Client: The target is glutaredoxin: MAKITLYTTDFCPYCVRAKQLLEKRELAFEEINLARDPDGRAKLVELTGMMTFPQILVGSQPLGGYDQLAAADRSGELSALLATA

The starting design is a 92-residue minibinder: STFRRMRRDAREILYKDKKYFSDEEVEKLMDKYSDEELLDVLVEFLLNHGVKDLEAAELLAKNAGYAFKKMSKKEQEKFLEYMREVYEIAKQ

Predicted starting complex, target first:
Amino acid sequence: MAKITLYTTDFCPYCVRAKQLLEKRELAFEEINLARDPDGRAKLVELTGMMTFPQILVGSQPLGGYDQLAAADRSGELSALLATA
Amino acid sequence: STFRRMRRDAREILYKDKKYFSDEEVEKLMDKYSDEELLDVLVEFLLNHGVKDLEAAELLAKNAGYAFKKMSKKEQEKFLEYMREVYEIAKQ
């Protein structure tokens, strides 16, 4: 089962939208809030090359931020994630 | 302190366009956030809108009036819309 990890920060409109999208699709996810965690943020940037929030991983694979999540939803890639569970 | 200028600048920016915020809403937003929370909000916007370095984003956020004046009109509108969404989160 592929696991979705959502990295967030506080007061983040795109993070709220990402959570709402995943919840609407009934996709389980782990949220890791990195507010005031500069070491955690640095490690995430090293892994993904992105400095912004949210960041979505499927298993170990970075999907990107909110725009990429929304595009994956429109394309049916998120439905495919459920099929591989 | 460095945050006093940031807050003054942010307040001035938000007061300029009543389409986005009433005066009361500006004060509620400013009262809701600590200095560090407001810095984080501004930094995140800048990183999402072209600034590629965290330290640079922090410096620009602390000089928000200057940063805002350098934005195009379209970028300024995106900032105001972003701050409206931040305000709506804070109300929850």

Where do they meet?

Consultant: All structures and binding effects here are computed, not measured. Binder helix 3 lies against target Phe11, Tyr14, Arg41, Thr52 and Phe53. Binder helix 6 covers target Pro13 and reaches Phe11, Val16 and Arg17 beside it.

Client: With the start as the running best, what does Glu85→Lys do?

Consultant: It brings a large predicted loss. Glu85, on helix 6, rests on target Pro13 and forms a salt bridge with target Arg17. The variant cannot be placed reliably, but lysine would plausibly turn that attraction into repulsion.

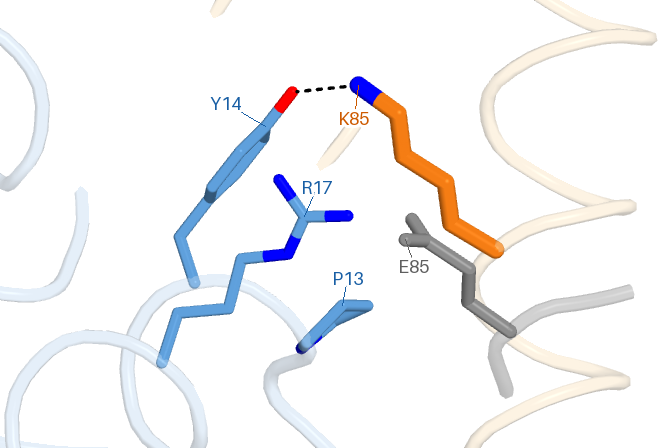
Glu85→Lys, with the old side chain gray, the new one orange, and target Pro13, Tyr14 and Arg17 blue. Only one of the repeated predictions is pictured each time, with dashes for its possible hydrogen bonds; some don't hold up in repeat predictions, and the text doesn't count them.

Client: And Glu37→Gln + Glu85→Pro?

Consultant: The pair comes out behind in the prediction, with no dependable pose. Glu37, on helix 3, originally touches target Phe11. Proline cannot pair with target Arg17 and may distort helix 6, though either edit could contribute.

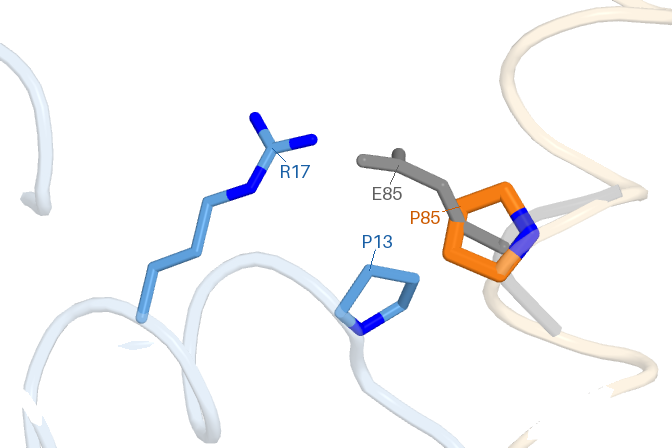
Glu85→Pro beside target Pro13 and Arg17.

Client: What about Asn48→His?

Consultant: Predicted binding is greatly improved, making this the running best. On helix 3, histidine keeps asparagine's contacts with target Tyr14 and Thr52 and adds a hydrogen bond to the target's Phe53 backbone. Its ring seems to combine packing with a well-placed polar group.

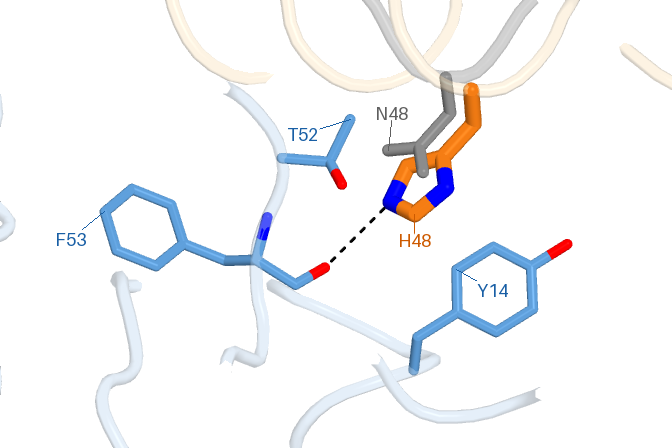
Asn48→His among target Tyr14, Thr52 and Phe53.

Client: How does Lys52→Trp + Glu85→Met fare?

Consultant: It gives a predicted loss. Binder loop position 52 only grazes target Met51 with either residue. Methionine keeps the target Pro13 contact but drops the Arg17 salt bridge, and binder Glu37 loses one with target Arg36. Those missing charge pairs may explain the result.

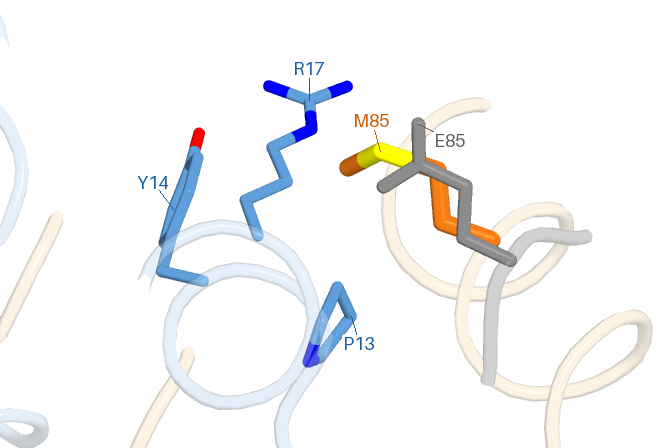
Glu85→Met near target Pro13, Tyr14 and Arg17.

Client: And Glu85→Met + Ile89→Leu?

Consultant: That is predicted to be very damaging. The bridge to target Arg17 goes again. On helix 6, Ile89 fits against target Phe11, Cys12, Pro13 and Val16, whereas leucine misses Phe11 and Cys12. Branching may matter, but this trial does not isolate it.

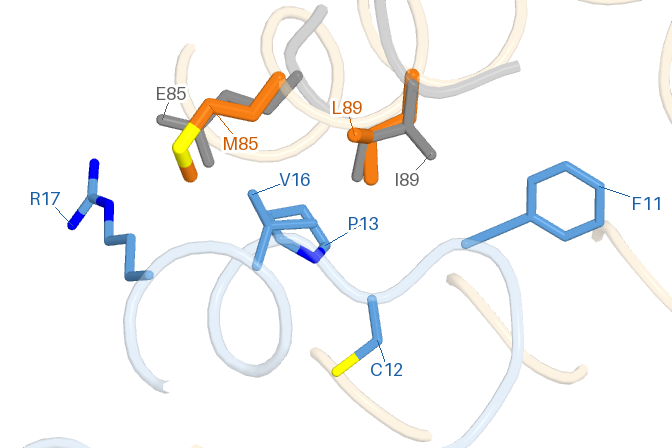
Ile89→Leu + Glu85→Met with target Phe11, Cys12, Pro13, Val16 and Arg17.

Client: What happens with Glu44→Val?

Consultant: Predicted binding is sharply reduced. Glu44, on helix 3, pairs with target Arg41, lies against target Thr52 and Phe53, and hydrogen-bonds to the latter's backbone. The variant's placement is uncertain, but valine's short, nonpolar side chain can supply neither polar interaction.

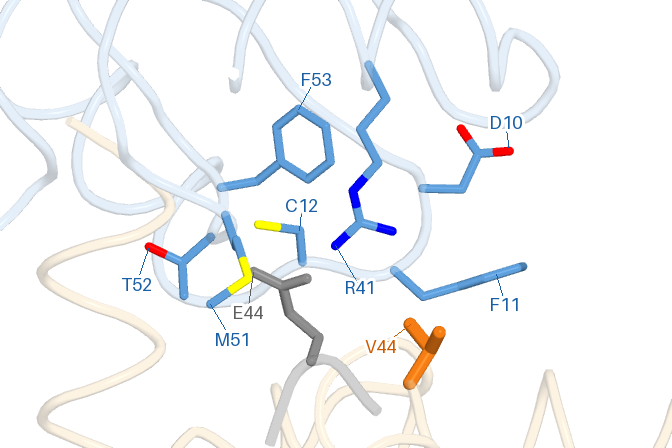
Glu44→Val overlaid on the earlier pose, near target Arg41, Met51, Thr52 and Phe53.

Client: Leu54→Phe?

Consultant: Predicted binding is essentially unchanged, so leucine stays. From helix 4, leucine skims target Arg41 and Met51. Phenylalanine settles against that arginine, but the closer contact brings no evident benefit.

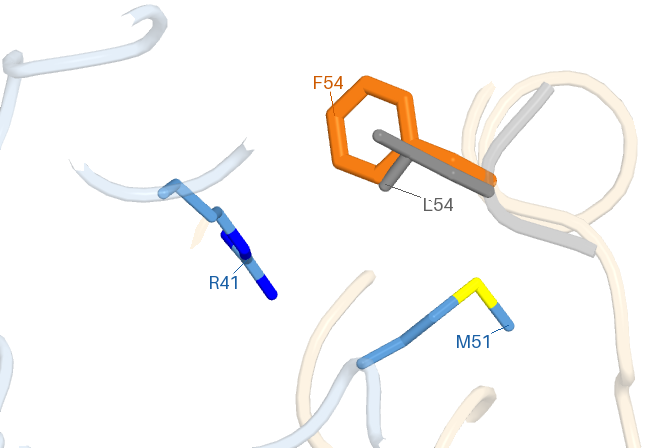
Leu54→Phe beside target Arg41 and Met51.

Client: What about Val41→Ile + Val86→Tyr?

Consultant: Together they come out far behind in the prediction. Val41, on helix 3, brushes target Phe11, while Val86, on helix 6, sits against target Pro13. Larger side chains may crowd the interface, though there is no trustworthy pose to show it.

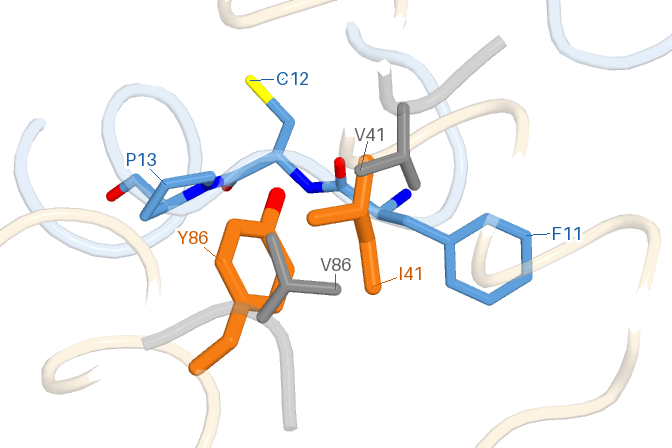
Val86→Tyr + Val41→Ile around target Phe11, Cys12 and Pro13.

Client: And Glu44→Ile?

Consultant: It is a large predicted loss, with the pose unresolved. Like valine, isoleucine cannot replace glutamate's polar links to target Arg41 and the Phe53 backbone, and extra hydrophobic bulk apparently does not compensate.

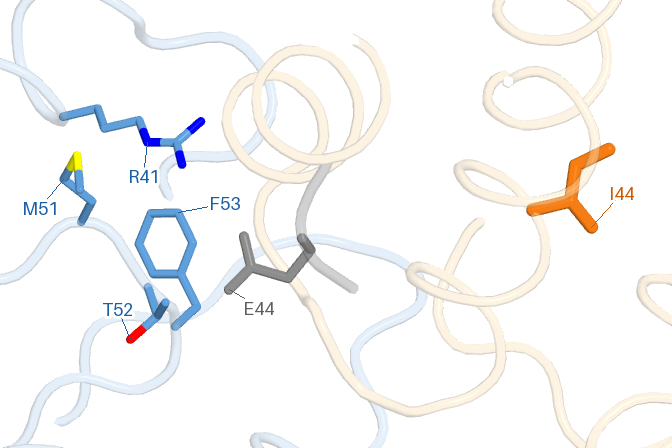
Glu44→Ile overlaid on the earlier pose, with target Arg41, Met51, Thr52 and Phe53.

Client: What does Leu54→Ser do?

Consultant: It is predicted to be severely damaging and leaves no reliable pose. Leucine's faint contacts with target Arg41 and Met51 do not explain that. Since phenylalanine is tolerated, a bulky hydrophobic residue may support the binder's own fold here.

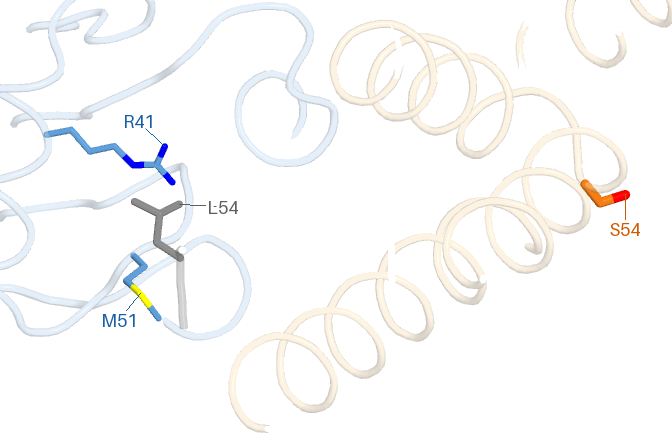
Leu54→Ser overlaid on the earlier pose, near target Arg41 and Met51.

Client: Leu47→Tyr?

Consultant: Predicted binding is much reduced. This helix 3 position trades contact with target Met51 for Thr52. Meanwhile, binder His48 loses its contact with that threonine, and binder Glu37 its bridge to target Arg36. The larger ring may intrude on its neighbor's packing.

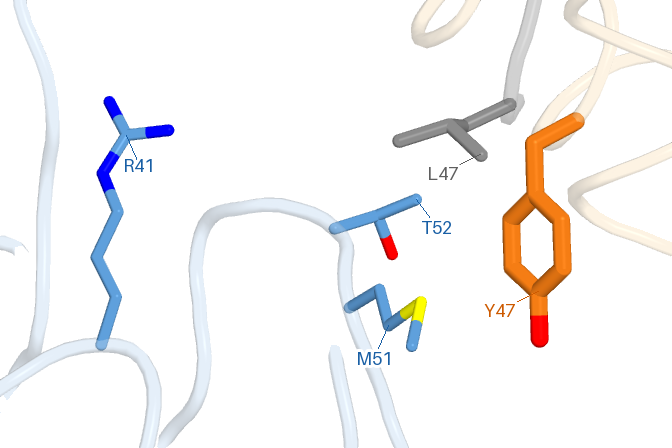
Leu47→Tyr with target Arg41, Met51 and Thr52.

Client: How about Glu44→Gln?

Consultant: A large predicted gain makes this the running best. Glutamine gives up the target Arg41 salt bridge but hydrogen-bonds to the target backbone at Met51 as well as Phe53. Its amide both donates and accepts, which probably suits exposed backbone better than glutamate, valine or isoleucine. Binder Asp40 also gains a hydrogen bond to target Thr9, and binder Val41 closes against target Phe11.

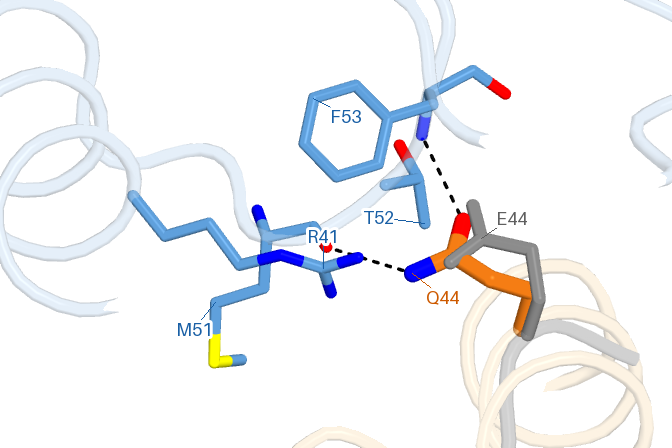
Glu44→Gln with target Arg41, Met51, Thr52 and Phe53.

Client: And Val41→Leu + Glu85→Gln?

Consultant: That pair falls far behind in the prediction. Leucine still meets target Phe11, and glutamine target Pro13, but the salt bridge to target Arg17 becomes a hydrogen bond. The missing charge is a plausible cause, although leucine may contribute.

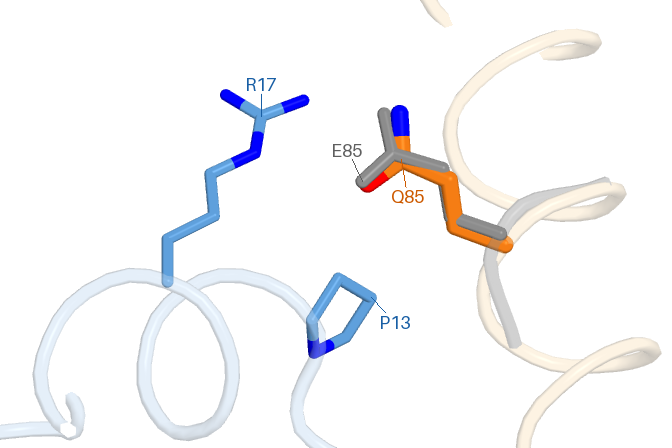
Glu85→Gln beside target Pro13 and Arg17.

Client: What about Glu37→Phe + Ala90→Ile?

Consultant: Predicted binding is reduced. Phenylalanine removes a like charge near target Asp10, but leaves target Phe11 for Arg36. Position 90, on helix 6, touches target Phe11 either way, while binder Val41 loses that contact. Poorer packing around the ring may outweigh any electrostatic relief.

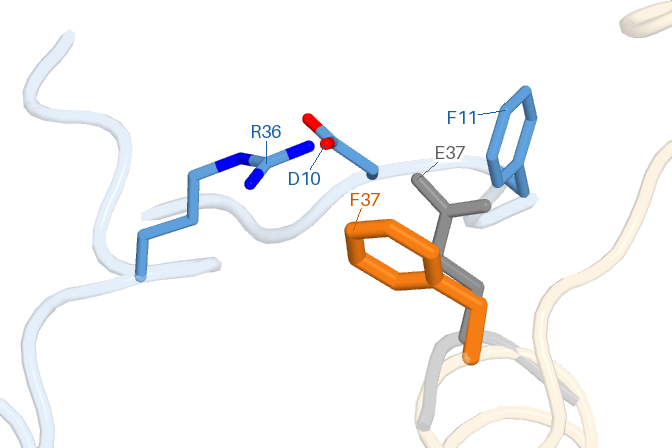
Glu37→Phe with target Asp10, Phe11 and Arg36.

Client: Asp53→Ser?

Consultant: It is predicted to be tolerated, with no real change, and is not carried forward. Both residues only graze target Met51 from a binder loop, suggesting a peripheral position.

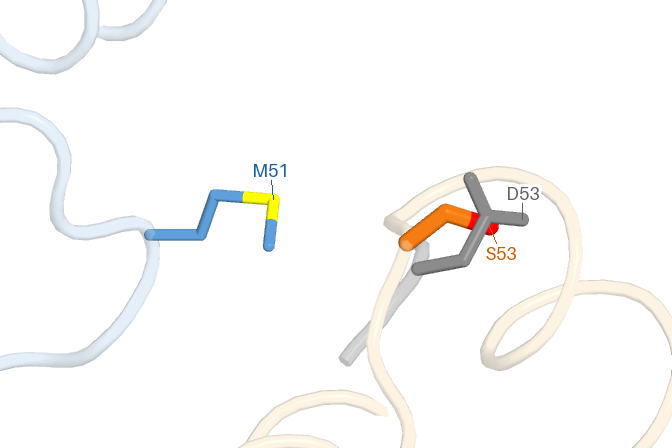
Asp53→Ser near target Met51.

Client: And Glu37→Arg + Asp53→Arg?

Consultant: They bring a large predicted loss and an uncertain pose. Glu37 lies by target Asp10 and Phe11, and Asp53 at the edge of target Met51. Arginine might seem to suit that acidic neighbor, so the old contacts offer no clear explanation.

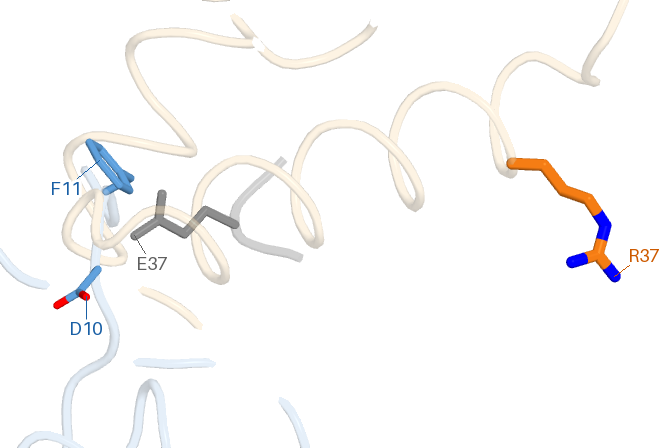
Glu37→Arg overlaid on the earlier pose, near target Asp10 and Phe11.

Client: How does Thr2→Lys + Tyr33→Leu fare?

Consultant: The pair is predicted to be advantageous, and both edits enter the running best. Both lie in binder loops. Position 2 has no lasting target contact before or after, leucine keeps tyrosine's contact with target Phe11, and binder Val41 loses its own. These contacts do not explain the gain, and neither edit can take sole credit.

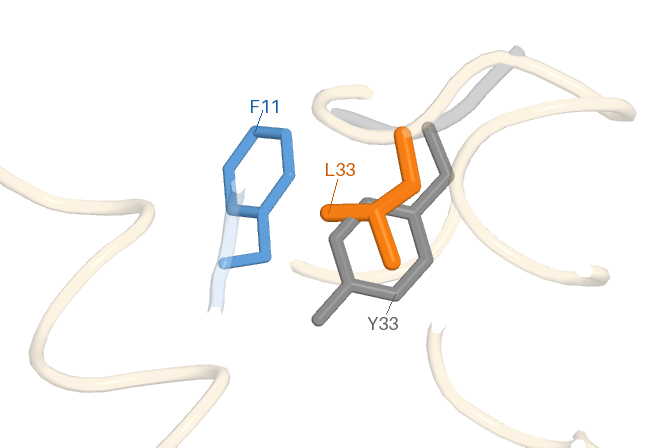
Tyr33→Leu beside target Phe11.

Client: What about Asp40→Gln + Lys52→Ile?

Consultant: Predicted binding is greatly reduced. Asp40, on helix 3, hydrogen-bonds to target Thr9 and pairs with target Arg41, while Lys52 brushes target Met51. Neither replacement holds a steady contact. The binder shifts, its Gln44 loses the bond to target Met51, and its Gln44 and His48 both leave target Thr52. Aspartate may anchor the helix, though the edits are not separated.

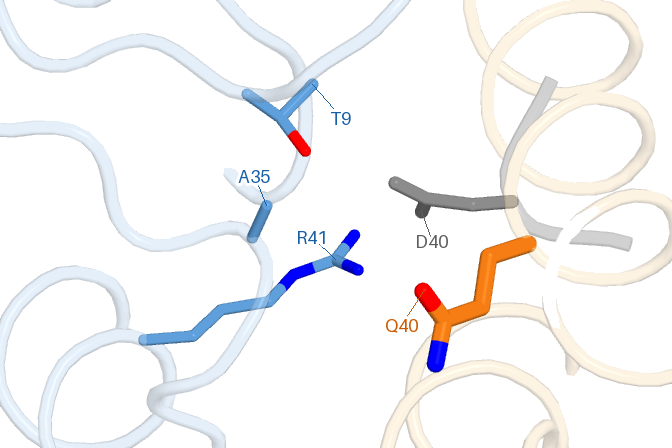
Asp40→Gln with target Thr9, Ala35 and Arg41.

Client: And His49→Ile + Val86→Trp?

Consultant: This comes out far behind in the prediction. Binder loop position 49 loses its light touch on target Tyr14. Tryptophan keeps valine's contact with target Pro13 and adds packing and a backbone hydrogen bond at target Phe11. However, binder Leu33 loses that phenylalanine, and binder Ile89 loses target Cys12, so the large ring may displace its neighbors.

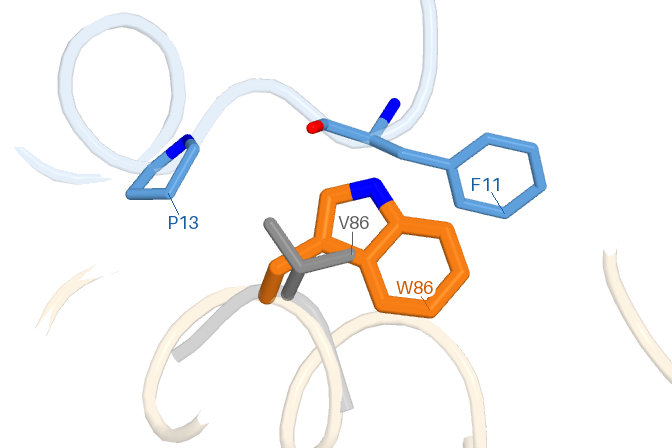
Val86→Trp beside target Phe11 and Pro13.

Client: Which design is best overall?

Consultant: The one carrying Thr2→Lys + Tyr33→Leu + Glu44→Gln + Asn48→His, which has a confidently modelled interface and comes out far ahead of the start in the prediction.

Its sequence is: SKFRRMRRDAREILYKDKKYFSDEEVEKLMDKLSDEELLDVLVQFLLHHGVKDLEAAELLAKNAGYAFKKMSKKEQEKFLEYMREVYEIAKQ

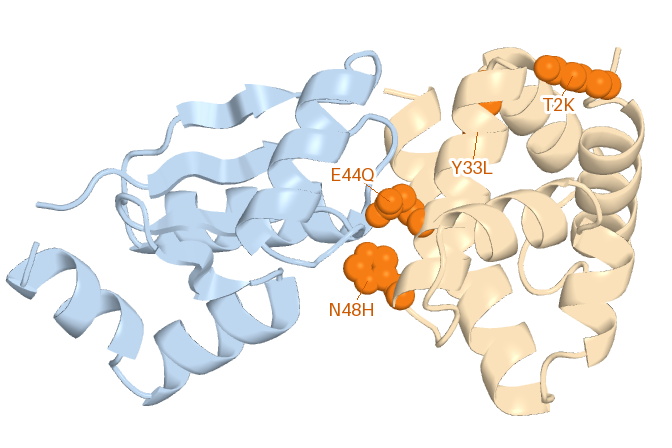
The final complex, with the target pale blue, the binder pale orange, and side chains that differ from the start as orange spheres.

Client: So what does this target want from a binder?

Consultant: The predictions most clearly favor polar side chains that hydrogen-bond to the target's loop backbone: binder Gln44 to Met51 and Phe53, and binder His48 to Phe53. Nearby, they favor keeping binder Asp40 against target Thr9 and Arg41, and binder Leu47 against target Met51.

Around target Phe11 and Pro13, they favor close hydrophobic packing from binder Leu33, Tyr82, Val86, Ile89 and Ala90, with acidic Glu85 facing target Arg17.

On the binder, they disfavor valine or isoleucine at 44, tyrosine at 47, serine in place of a bulky hydrophobic residue at 54, and lysine at 85. Neutral residues at 85 and large aromatics at 86 also look unfavorable, though that evidence comes only from paired edits.